The target is ribonuclease H from the Bacteroidota/Chlorobiota group: MTNFISVFTDGASRGNPGNSAIGIAVYDSNNMPAVEFKKFIGTGTNNSAEYRALIESIEIIKRLKIEFEMINFYCDSELVVKQVRGEYRIKNSDMIKLSQEFFKGLNNLQKKYTITHITRDKNKTADMLANKALDELSLNKTQE

The starting binder is a nanobody: EVQLVESGGGLVQAGGSLRLSCVASGITLGDNWLAWYRQPPGNERDWVATITKLNTFYADSVKGRFTVSRDNAKNTLYLQMNSLEPEDTATYYCWDNDHDIWGQGTLVTVSS

Backbone model:
Amino acid sequence: MTNFISVFTDGASRGNPGNSAIGIAVYDSNNMPAVEFKKFIGTGTNNSAEYRALIESIEIIKRLKIEFEMINFYCDSELVVKQVRGEYRIKNSDMIKLSQEFFKGLNNLQKKYTITHITRDKNKTADMLANKALDELSLNKTQE
Amino acid sequence: EVQLVESGGGLVQAGGSLRLSCVASGITLGDNWLAWYRQPPGNERDWVATITKLNTFYADSVKGRFTVSRDNAKNTLYLQMNSLEPEDTATYYCWDNDHDIWGQGTLVTVSS
Repeated sequence: MTNFISVFTDGASRGNPGNSAIGIAVYDSNNMPAVEFKKFIGTGTNNSAEYRALIESIEIIKRLKIEFEMINFYCDSELVVKQVRGEYRIKNSDMIKLSQEFFKGLNNLQKKYTITHITRDKNKTADMLANKALDELSLNKTQE
Repeated sequence: EVQLVESGGGLVQAGGSLRLSCVASGITLGDNWLAWYRQPPGNERDWVATITKLNTFYADSVKGRFTVSRDNAKNTLYLQMNSLEPEDTATYYCWDNDHDIWGQGTLVTVSS
């Protein structure tokens, strides 16, 4: 029996480039919520935001108080998933740097992992968290 | 029986080179996320390098000196280690993420 966590990530950008944010939701093997996280991350692209969500999820995983042997990542960016799985070559210099940072953090956890592409309607919590971080920035500017 | 067996370790002088091999038997090596780790004497196991179907990734301490590669026809994962330093002294392990199996390790000793 494998004790696992499920990590849903989403990166959002309003413009390419534009204001960007990340959302992360972590569940235990019983599908019970463990962490919900959102963060405005400044200016970026959709692809850079997706990788930055994966990178930040590593820091969240390090602080979890639950035991696990396996990490199942879920992401709604087909490009990013295929790049991480090695089905696409990573050629863009910024994505090379971000993917290297992700794998450095991930592999130092020394846990088995998977990554699966899911549709946006199956990534609702992470998507909502990322957009909430962006909406909070816009609301704060309007209320100045 | 399913196993990964590392070989190619040994004693080498600083500045030298070694090529490690990891041969799988009883399974075909996974296409996704094959890795090398090392455990220096008296220390925790550290990540060294990962290879996927189309990409490679390296720990900062070995980047530019080590090269991970694979030969699917021989069901073998390789680690070419150049410009070896005494800090590279460790037992080296291969790992197949898809099958979640580790090799038994091969010792590399780098002398000054």

All structures and binding effects here are inferred by computation rather than measured.

The first candidate changes binder Asp31 to Asn, Trp33 to Ile and Lys53 to Gly. Asp31 has no steady contact, and Lys53 grazes target Gly86. Trp33 hydrogen-bonds to the target's Val84 backbone and rests against Val84, Arg85, Phe103, Tyr113, Thr114 and Ile115. Predicted affinity falls sharply relative to the start, which remains the incumbent. The binder docks differently, with Ile33 against target Phe103 and the Asn31 backbone bonded to target Asn107. Losing the broad indole ring may contribute to the shift.

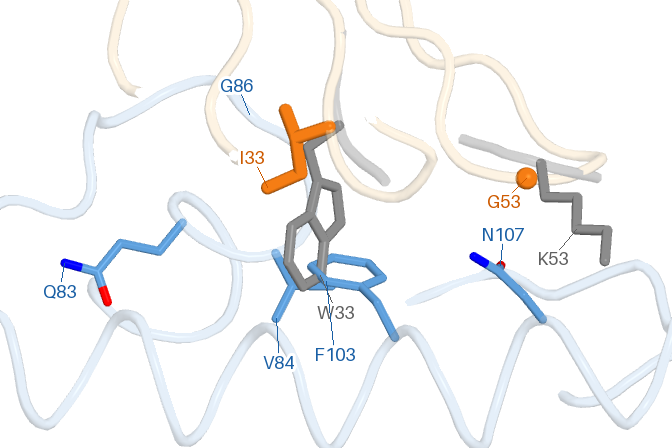
Trp33 to Ile and Lys53 to Gly, with the old binder overlaid on the new pose, show old side chains in gray, new ones in orange and target residues, including Val84, Phe103 and Asn107, in blue. Dashes in these pictures mark polar contacts in a single prediction; the description keeps to bonds found in a majority of the models.

Next come Gly30 to Ser, at a position without steady contact, and Lys53 to Gly, beside target Gly86. The computed verdict is a large loss. No reliable binding arrangement emerges, and the sparse original contacts do not explain why.

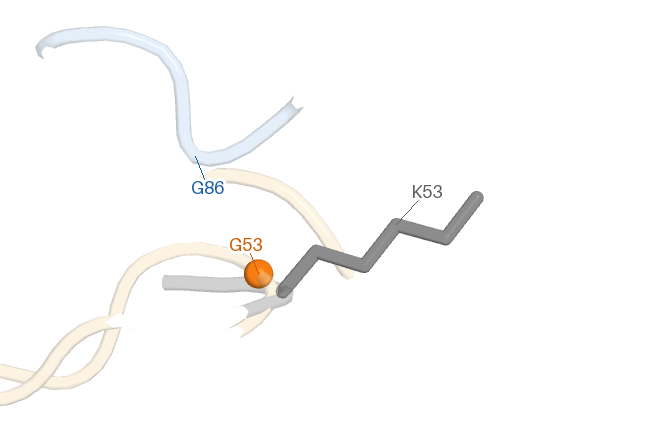
Lys53 to Gly is overlaid on the earlier pose beside target Gly86.

Phe57 to Trp and Asp100 to Tyr alter separate patches: Phe57 lies against target Ile90, Ser99, Gln100 and Phe103, and Asp100 against target Lys112. In the modelled complex, this candidate binds more favorably and becomes the incumbent. Trp57 gives up target Ile90 but hydrogen-bonds to Ser99, while Tyr100 retains target Lys112. Binder Thr52 gains contact with target Arg85, and Asn55 with target Gln83 and Arg89. An aromatic ring may suit lysine's long hydrocarbon stem, but either mutation could be responsible.

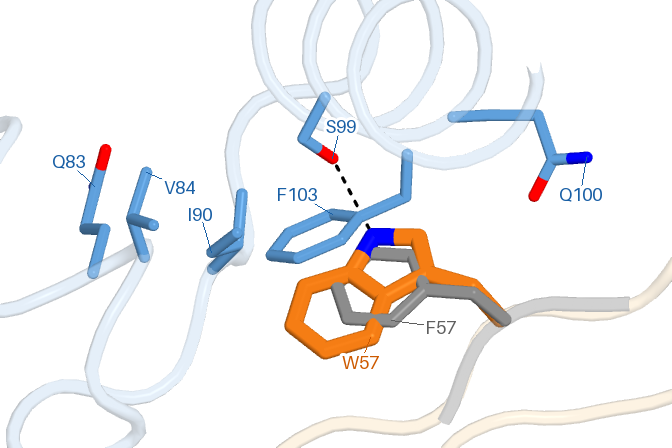
Phe57 to Trp is shown with target Ile90, Ser99, Gln100 and Phe103.

The next candidate combines Leu54 to Ile, Asn55 to Met and Tyr100 to Arg. In CDR2, Leu54 and Asn55 grip the target's Gly86 to Ile90 loop through packing and hydrogen bonds, while Tyr100 in CDR3 touches target Lys112. Predicted binding worsens greatly, with no convincing fit. Methionine cannot reproduce asparagine's hydrogen bonds, and arginine may repel the lysine.

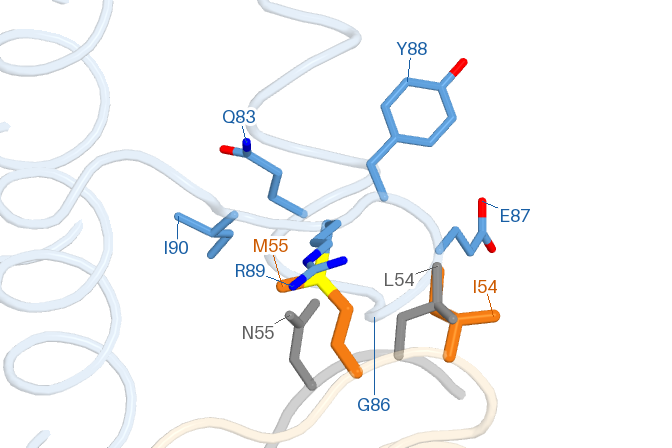
Asn55 to Met and Leu54 to Ile appear beside target Gln83 and Gly86 through Ile90.

Trp33 to Ile is now paired with Trp57 to Phe. Trp33 covers the target patch around Val84 and Tyr113, and Trp57 touches target Ser99, Gln100 and Phe103. Predicted affinity is roughly maintained, and the incumbent stays. Ile33 keeps only target Arg85, while Phe57 recovers target Ile90. That recovery may offset the lost packing.

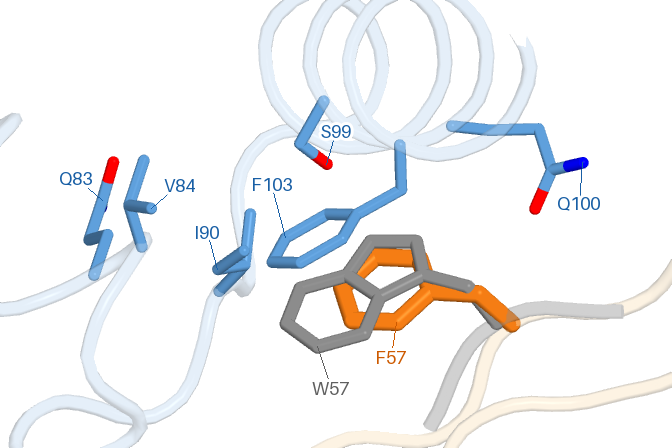
Trp57 to Phe is shown among target Ile90, Ser99, Gln100 and Phe103.

Another candidate joins Trp33 to Ile, over that same patch, with Lys53 to Gly, at the edge of target Gly86. The predicted verdict is a loss. Ile33 reaches only target Tyr113, and Gly53 skims target Arg85 and Gly86. The smaller side chain at 33 plausibly leaves a gap that nothing here compensates for.

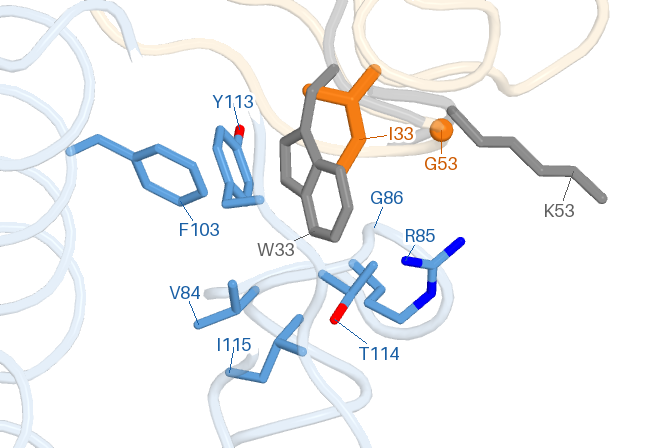
Trp33 to Ile and Lys53 to Gly appear with target Val84, Gly86, Phe103 and Tyr113.

Leu29 to Ile changes a CDR1 residue with no steady contact, and Thr52 to Val a CDR2 residue lying against target Arg85 and Gly86. The modelled candidate binds far less favorably than the incumbent. Val52 keeps both partners and Ile29 gains none, but Trp33 loses its bond to target Val84 and its contact with Thr114. A disturbed CDR1 may outweigh the contacts gained elsewhere.

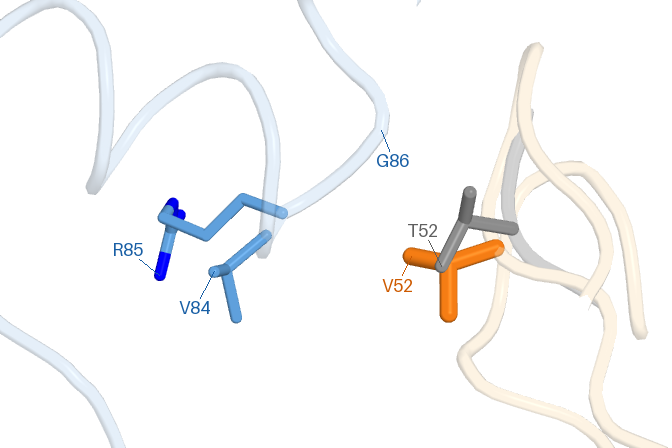
Thr52 to Val is shown beside target Val84, Arg85 and Gly86.

Thr52 to Val next accompanies Lys53 to Gly and Trp57 to Phe. The first two sit by target Gly86, while Trp57 bonds to target Ser99. Predicted binding improves, and all three mutations enter the incumbent. Val52 rests on target Arg85 and Gly86, Gly53 brushes them, and Phe57 regains target Ile90. Glycine may relax the turn or remove an unwelcome charge near target Arg85. Each mutation has already appeared without a gain, so their value probably depends on context.

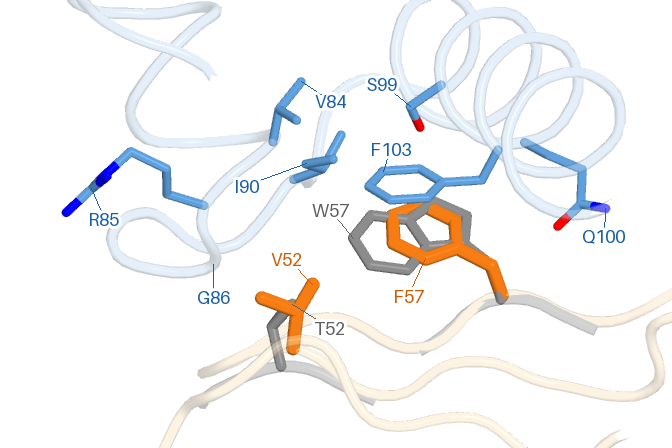
Trp57 to Phe and Thr52 to Val appear with target Arg85, Gly86, Ile90 and Phe103.

On this background come Asp31 to Glu, Asn55 to Glu and Phe57 to Leu. Asp31 grazes target Arg85, Asn55 bonds to the target backbone at Gln83, Tyr88 and Ile90, and Phe57 spans target Ile90 and Phe103. Expected affinity drops steeply, and no dependable complex emerges. Glutamate lacks asparagine's hydrogen-bond donor, and leucine may fill the ring's space poorly.

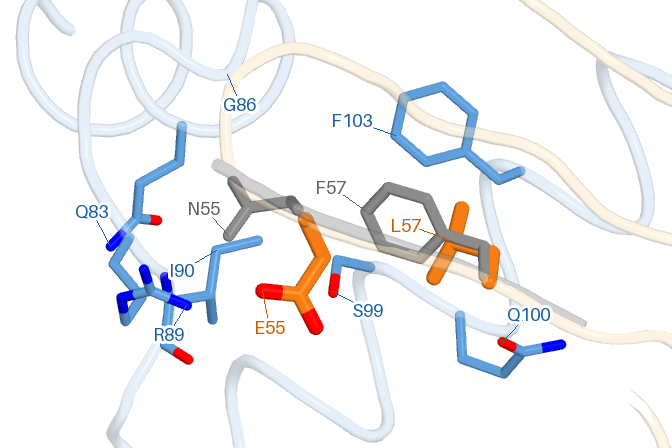
Asn55 to Glu and Phe57 to Leu are overlaid on the earlier pose near target Gln83, Ile90 and Phe103.

The next mutations are Gly30 to Ser, Val52 to Ile and Tyr100 to Asp. Gly30 has no steady partner, Val52 meets target Arg85 and Gly86, and Tyr100 meets target Lys112. The computed verdict is a large loss, with the binder's placement uncertain. Both Ser30 candidates fare badly, hinting that CDR1 needs glycine's flexibility, though neither isolates it.

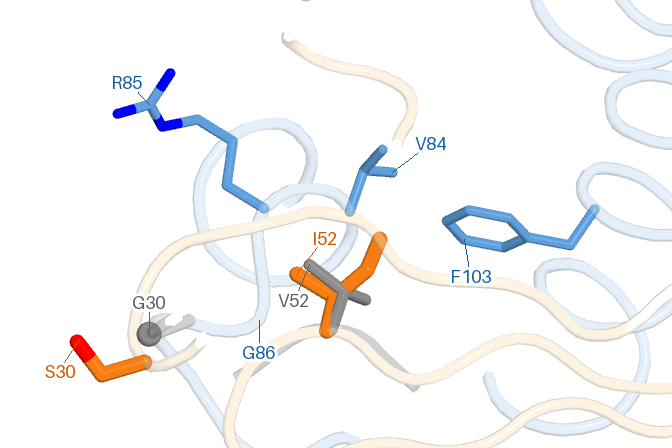
Val52 to Ile and Gly30 to Ser are overlaid on the earlier pose with target Arg85 and Gly86.

Asp98 to His and Tyr100 to Ile both concern target Lys112, which Asp98 holds through a backbone hydrogen bond and Tyr100 through packing. In the model, this candidate binds less favorably. Both contacts survive, but Trp33 loses its bond to target Val84 and its contact with Phe103, suggesting that CDR3 changes can shift the wider interface.

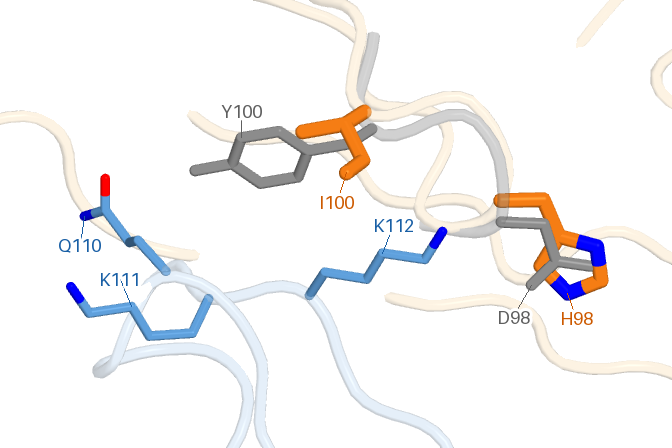
Tyr100 to Ile and Asp98 to His appear beside target Gln110, Lys111 and Lys112.

Thr50 to Glu, Asp98 to Trp and Tyr100 to Gln replace a hydrogen-bond partner of target Asn107 and the same two neighbors of target Lys112. Predicted binding worsens markedly, leaving no trustworthy arrangement. Glutamate may be too long for threonine's place, but the three effects cannot be separated.

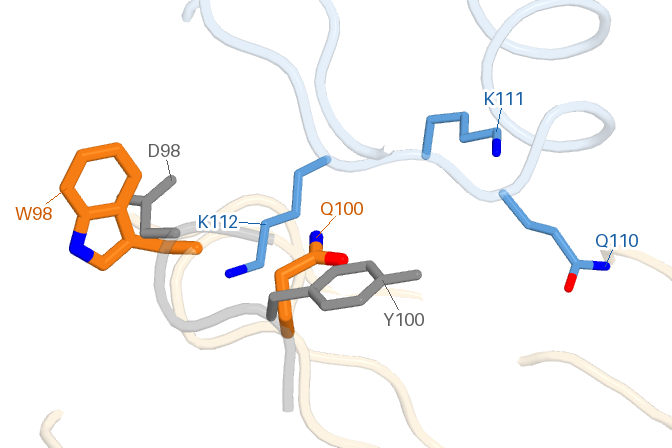
Tyr100 to Gln and Asp98 to Trp are shown with target Gln110 through Lys112.

Gly53 to Leu, Leu54 to Ile and Asn55 to Tyr rewrite the CDR2 turn. Gly53 skims target Arg85 and Gly86, Leu54 leans on target Tyr88 and Arg89, and Asn55 bonds to the nearby target backbone. Predicted affinity decreases greatly, and the docking is unresolved. Added bulk probably crowds this close approach between backbones.

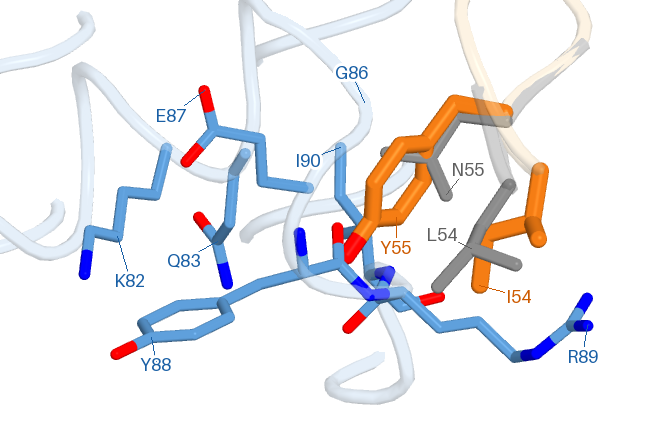
Asn55 to Tyr and Leu54 to Ile are overlaid on the earlier pose along target Gly86 through Ile90.

Leu54 to Val comes with Asn97 to Trp and Asp98 to Trp. Leu54 lines the same target loop, Asn97 touches target Lys112 and bonds to the Tyr113 backbone, and Asp98 bonds to target Lys112. The modelled verdict is a heavy loss, without a credible complex. Adjacent tryptophans may not fit against this target strand.

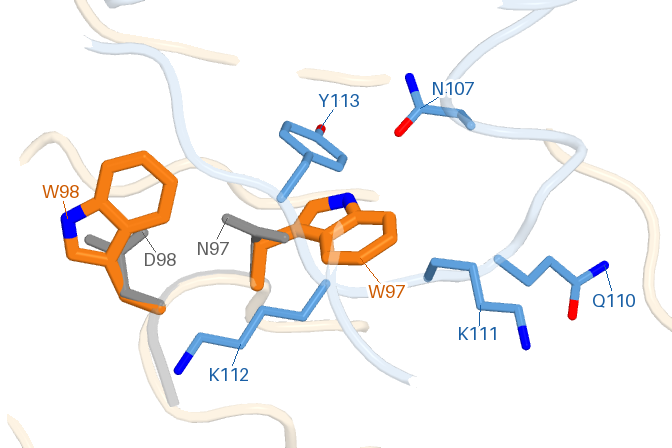
Asn97 to Trp and Asp98 to Trp are overlaid on the earlier pose near target Lys112 and Tyr113.

Leu54 to Ile and Phe57 to Tyr are subtler mutations. Leu54 uses its backbone to bond to target Gly86 and Arg89, while Phe57 nestles between target Ile90 and the helix bearing Phe103. The modelled candidate binds less favorably than the incumbent. Ile54 loses the bond to target Arg89, Tyr57 loses target Ile90, and Trp33 loses its bond to target Val84. Branching nearer the backbone, or the added hydroxyl, may displace CDR2.

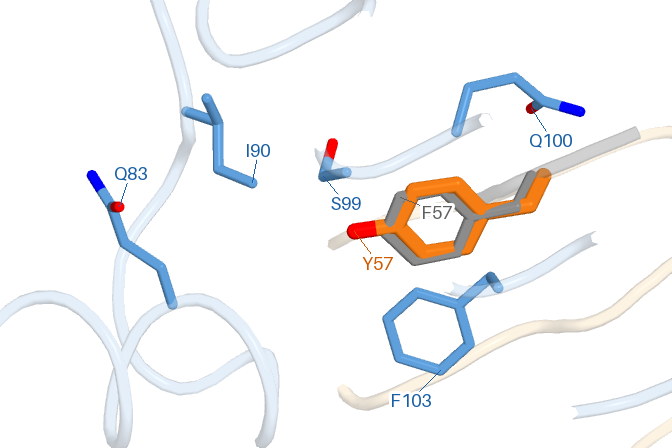
Phe57 to Tyr is shown among target Ile90, Ser99, Gln100 and Phe103.

Asp31 to Pro, Phe57 to Leu and Tyr100 to Phe alter, respectively, a glancing contact with target Arg85, the packing around target Phe103 and the contact with target Lys112. Computed binding worsens severely, with no clear placement. Proline may distort CDR1, and leucine again removes the flat ring at 57.

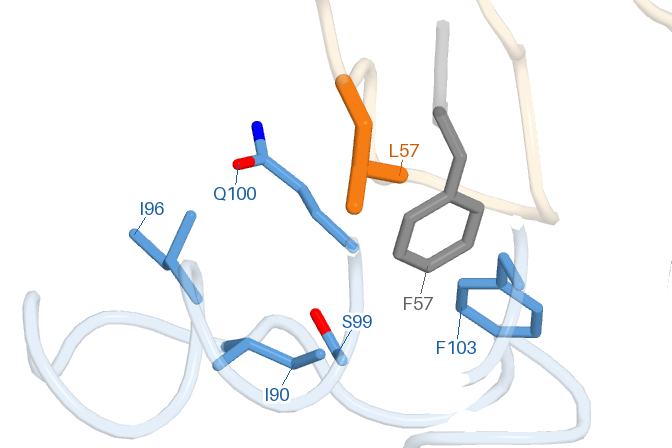
Phe57 to Leu appears with target Ile90, Ile96 and Phe103.

Asn55 to Asp, Tyr58 to Glu and Tyr100 to Asn follow. Asn55 bonds to the target backbone, the Tyr58 backbone bonds to target Gln100, and Tyr100 lies on target Lys112. Predicted affinity falls far below the incumbent's, and no reliable fit is found. Aspartate has asparagine's shape but cannot donate side-chain hydrogen bonds, which may explain part of the loss.

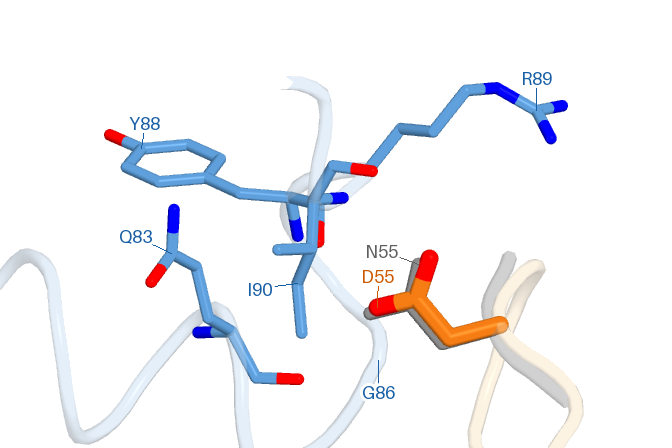
Asn55 to Asp is overlaid on the earlier pose near target Gln83, Tyr88 and Ile90.

Trp33 to Leu and Asn97 to Gln change two neighbors of target Tyr113. Trp33 also covers target Val84, Arg85, Phe103 and Ile115, and Asn97 touches target Lys112. The predicted verdict is a large loss. Both new residues contact only target Tyr113, and Asp98 loses its bond to target Lys112. Reduced coverage and a displaced CDR3 are likely causes.

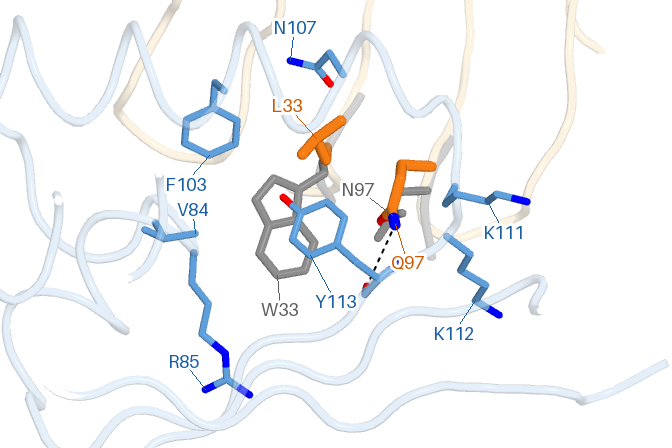
Trp33 to Leu and Asn97 to Gln appear with target Val84, Phe103, Lys112 and Tyr113.

The best design carries Thr52 to Val, Lys53 to Gly and Asp100 to Tyr, and is predicted to bind far better than the start: EVQLVESGGGLVQAGGSLRLSCVASGITLGDNWLAWYRQPPGNERDWVATIVGLNTFYADSVKGRFTVSRDNAKNTLYLQMNSLEPEDTATYYCWDNDHYIWGQGTLVTVSS

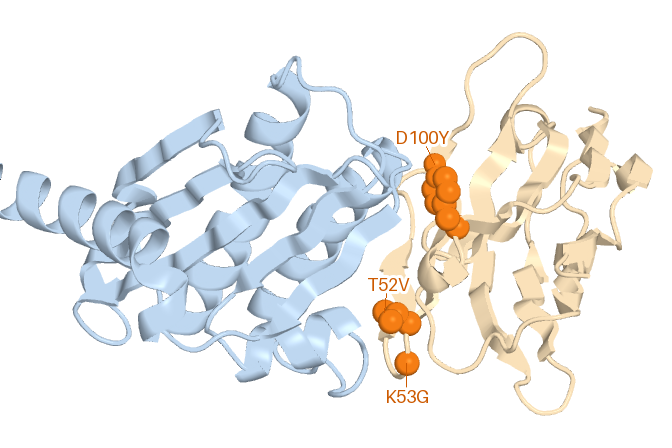
The final complex shows the target in pale blue and the binder in pale orange, with side chains that differ from the start as orange spheres.

Against this target, the predictions favor broad aromatic packing beside a closely fitted CDR2 turn. Binder Trp33 covers the target's Val84, Phe103 and Tyr113 patch, although isoleucine is tolerated in one combination. Position 57 favors phenylalanine, which reaches target Ile90, or tryptophan. Leu54 and the Asn55 amide hold the target's Gly86 to Ile90 loop, with compact Val52 and Gly53 favored alongside Phe57. In CDR3, the preference is for small polar residues at 97 and 98 and tyrosine at 100, along target Lys112 and Tyr113. Framework Tyr37, Arg45, Trp47 and Asp60 add contacts across target Lys104, Asn107 and Gln110, but no alternatives are tested there.

The predictions disfavor candidates that replace Asn55, branch position 54 near the backbone, put leucine at 57, crowd 97 or 98, or alter positions 29 to 31. Because every candidate carries several mutations, these preferences are best read as applying to combinations.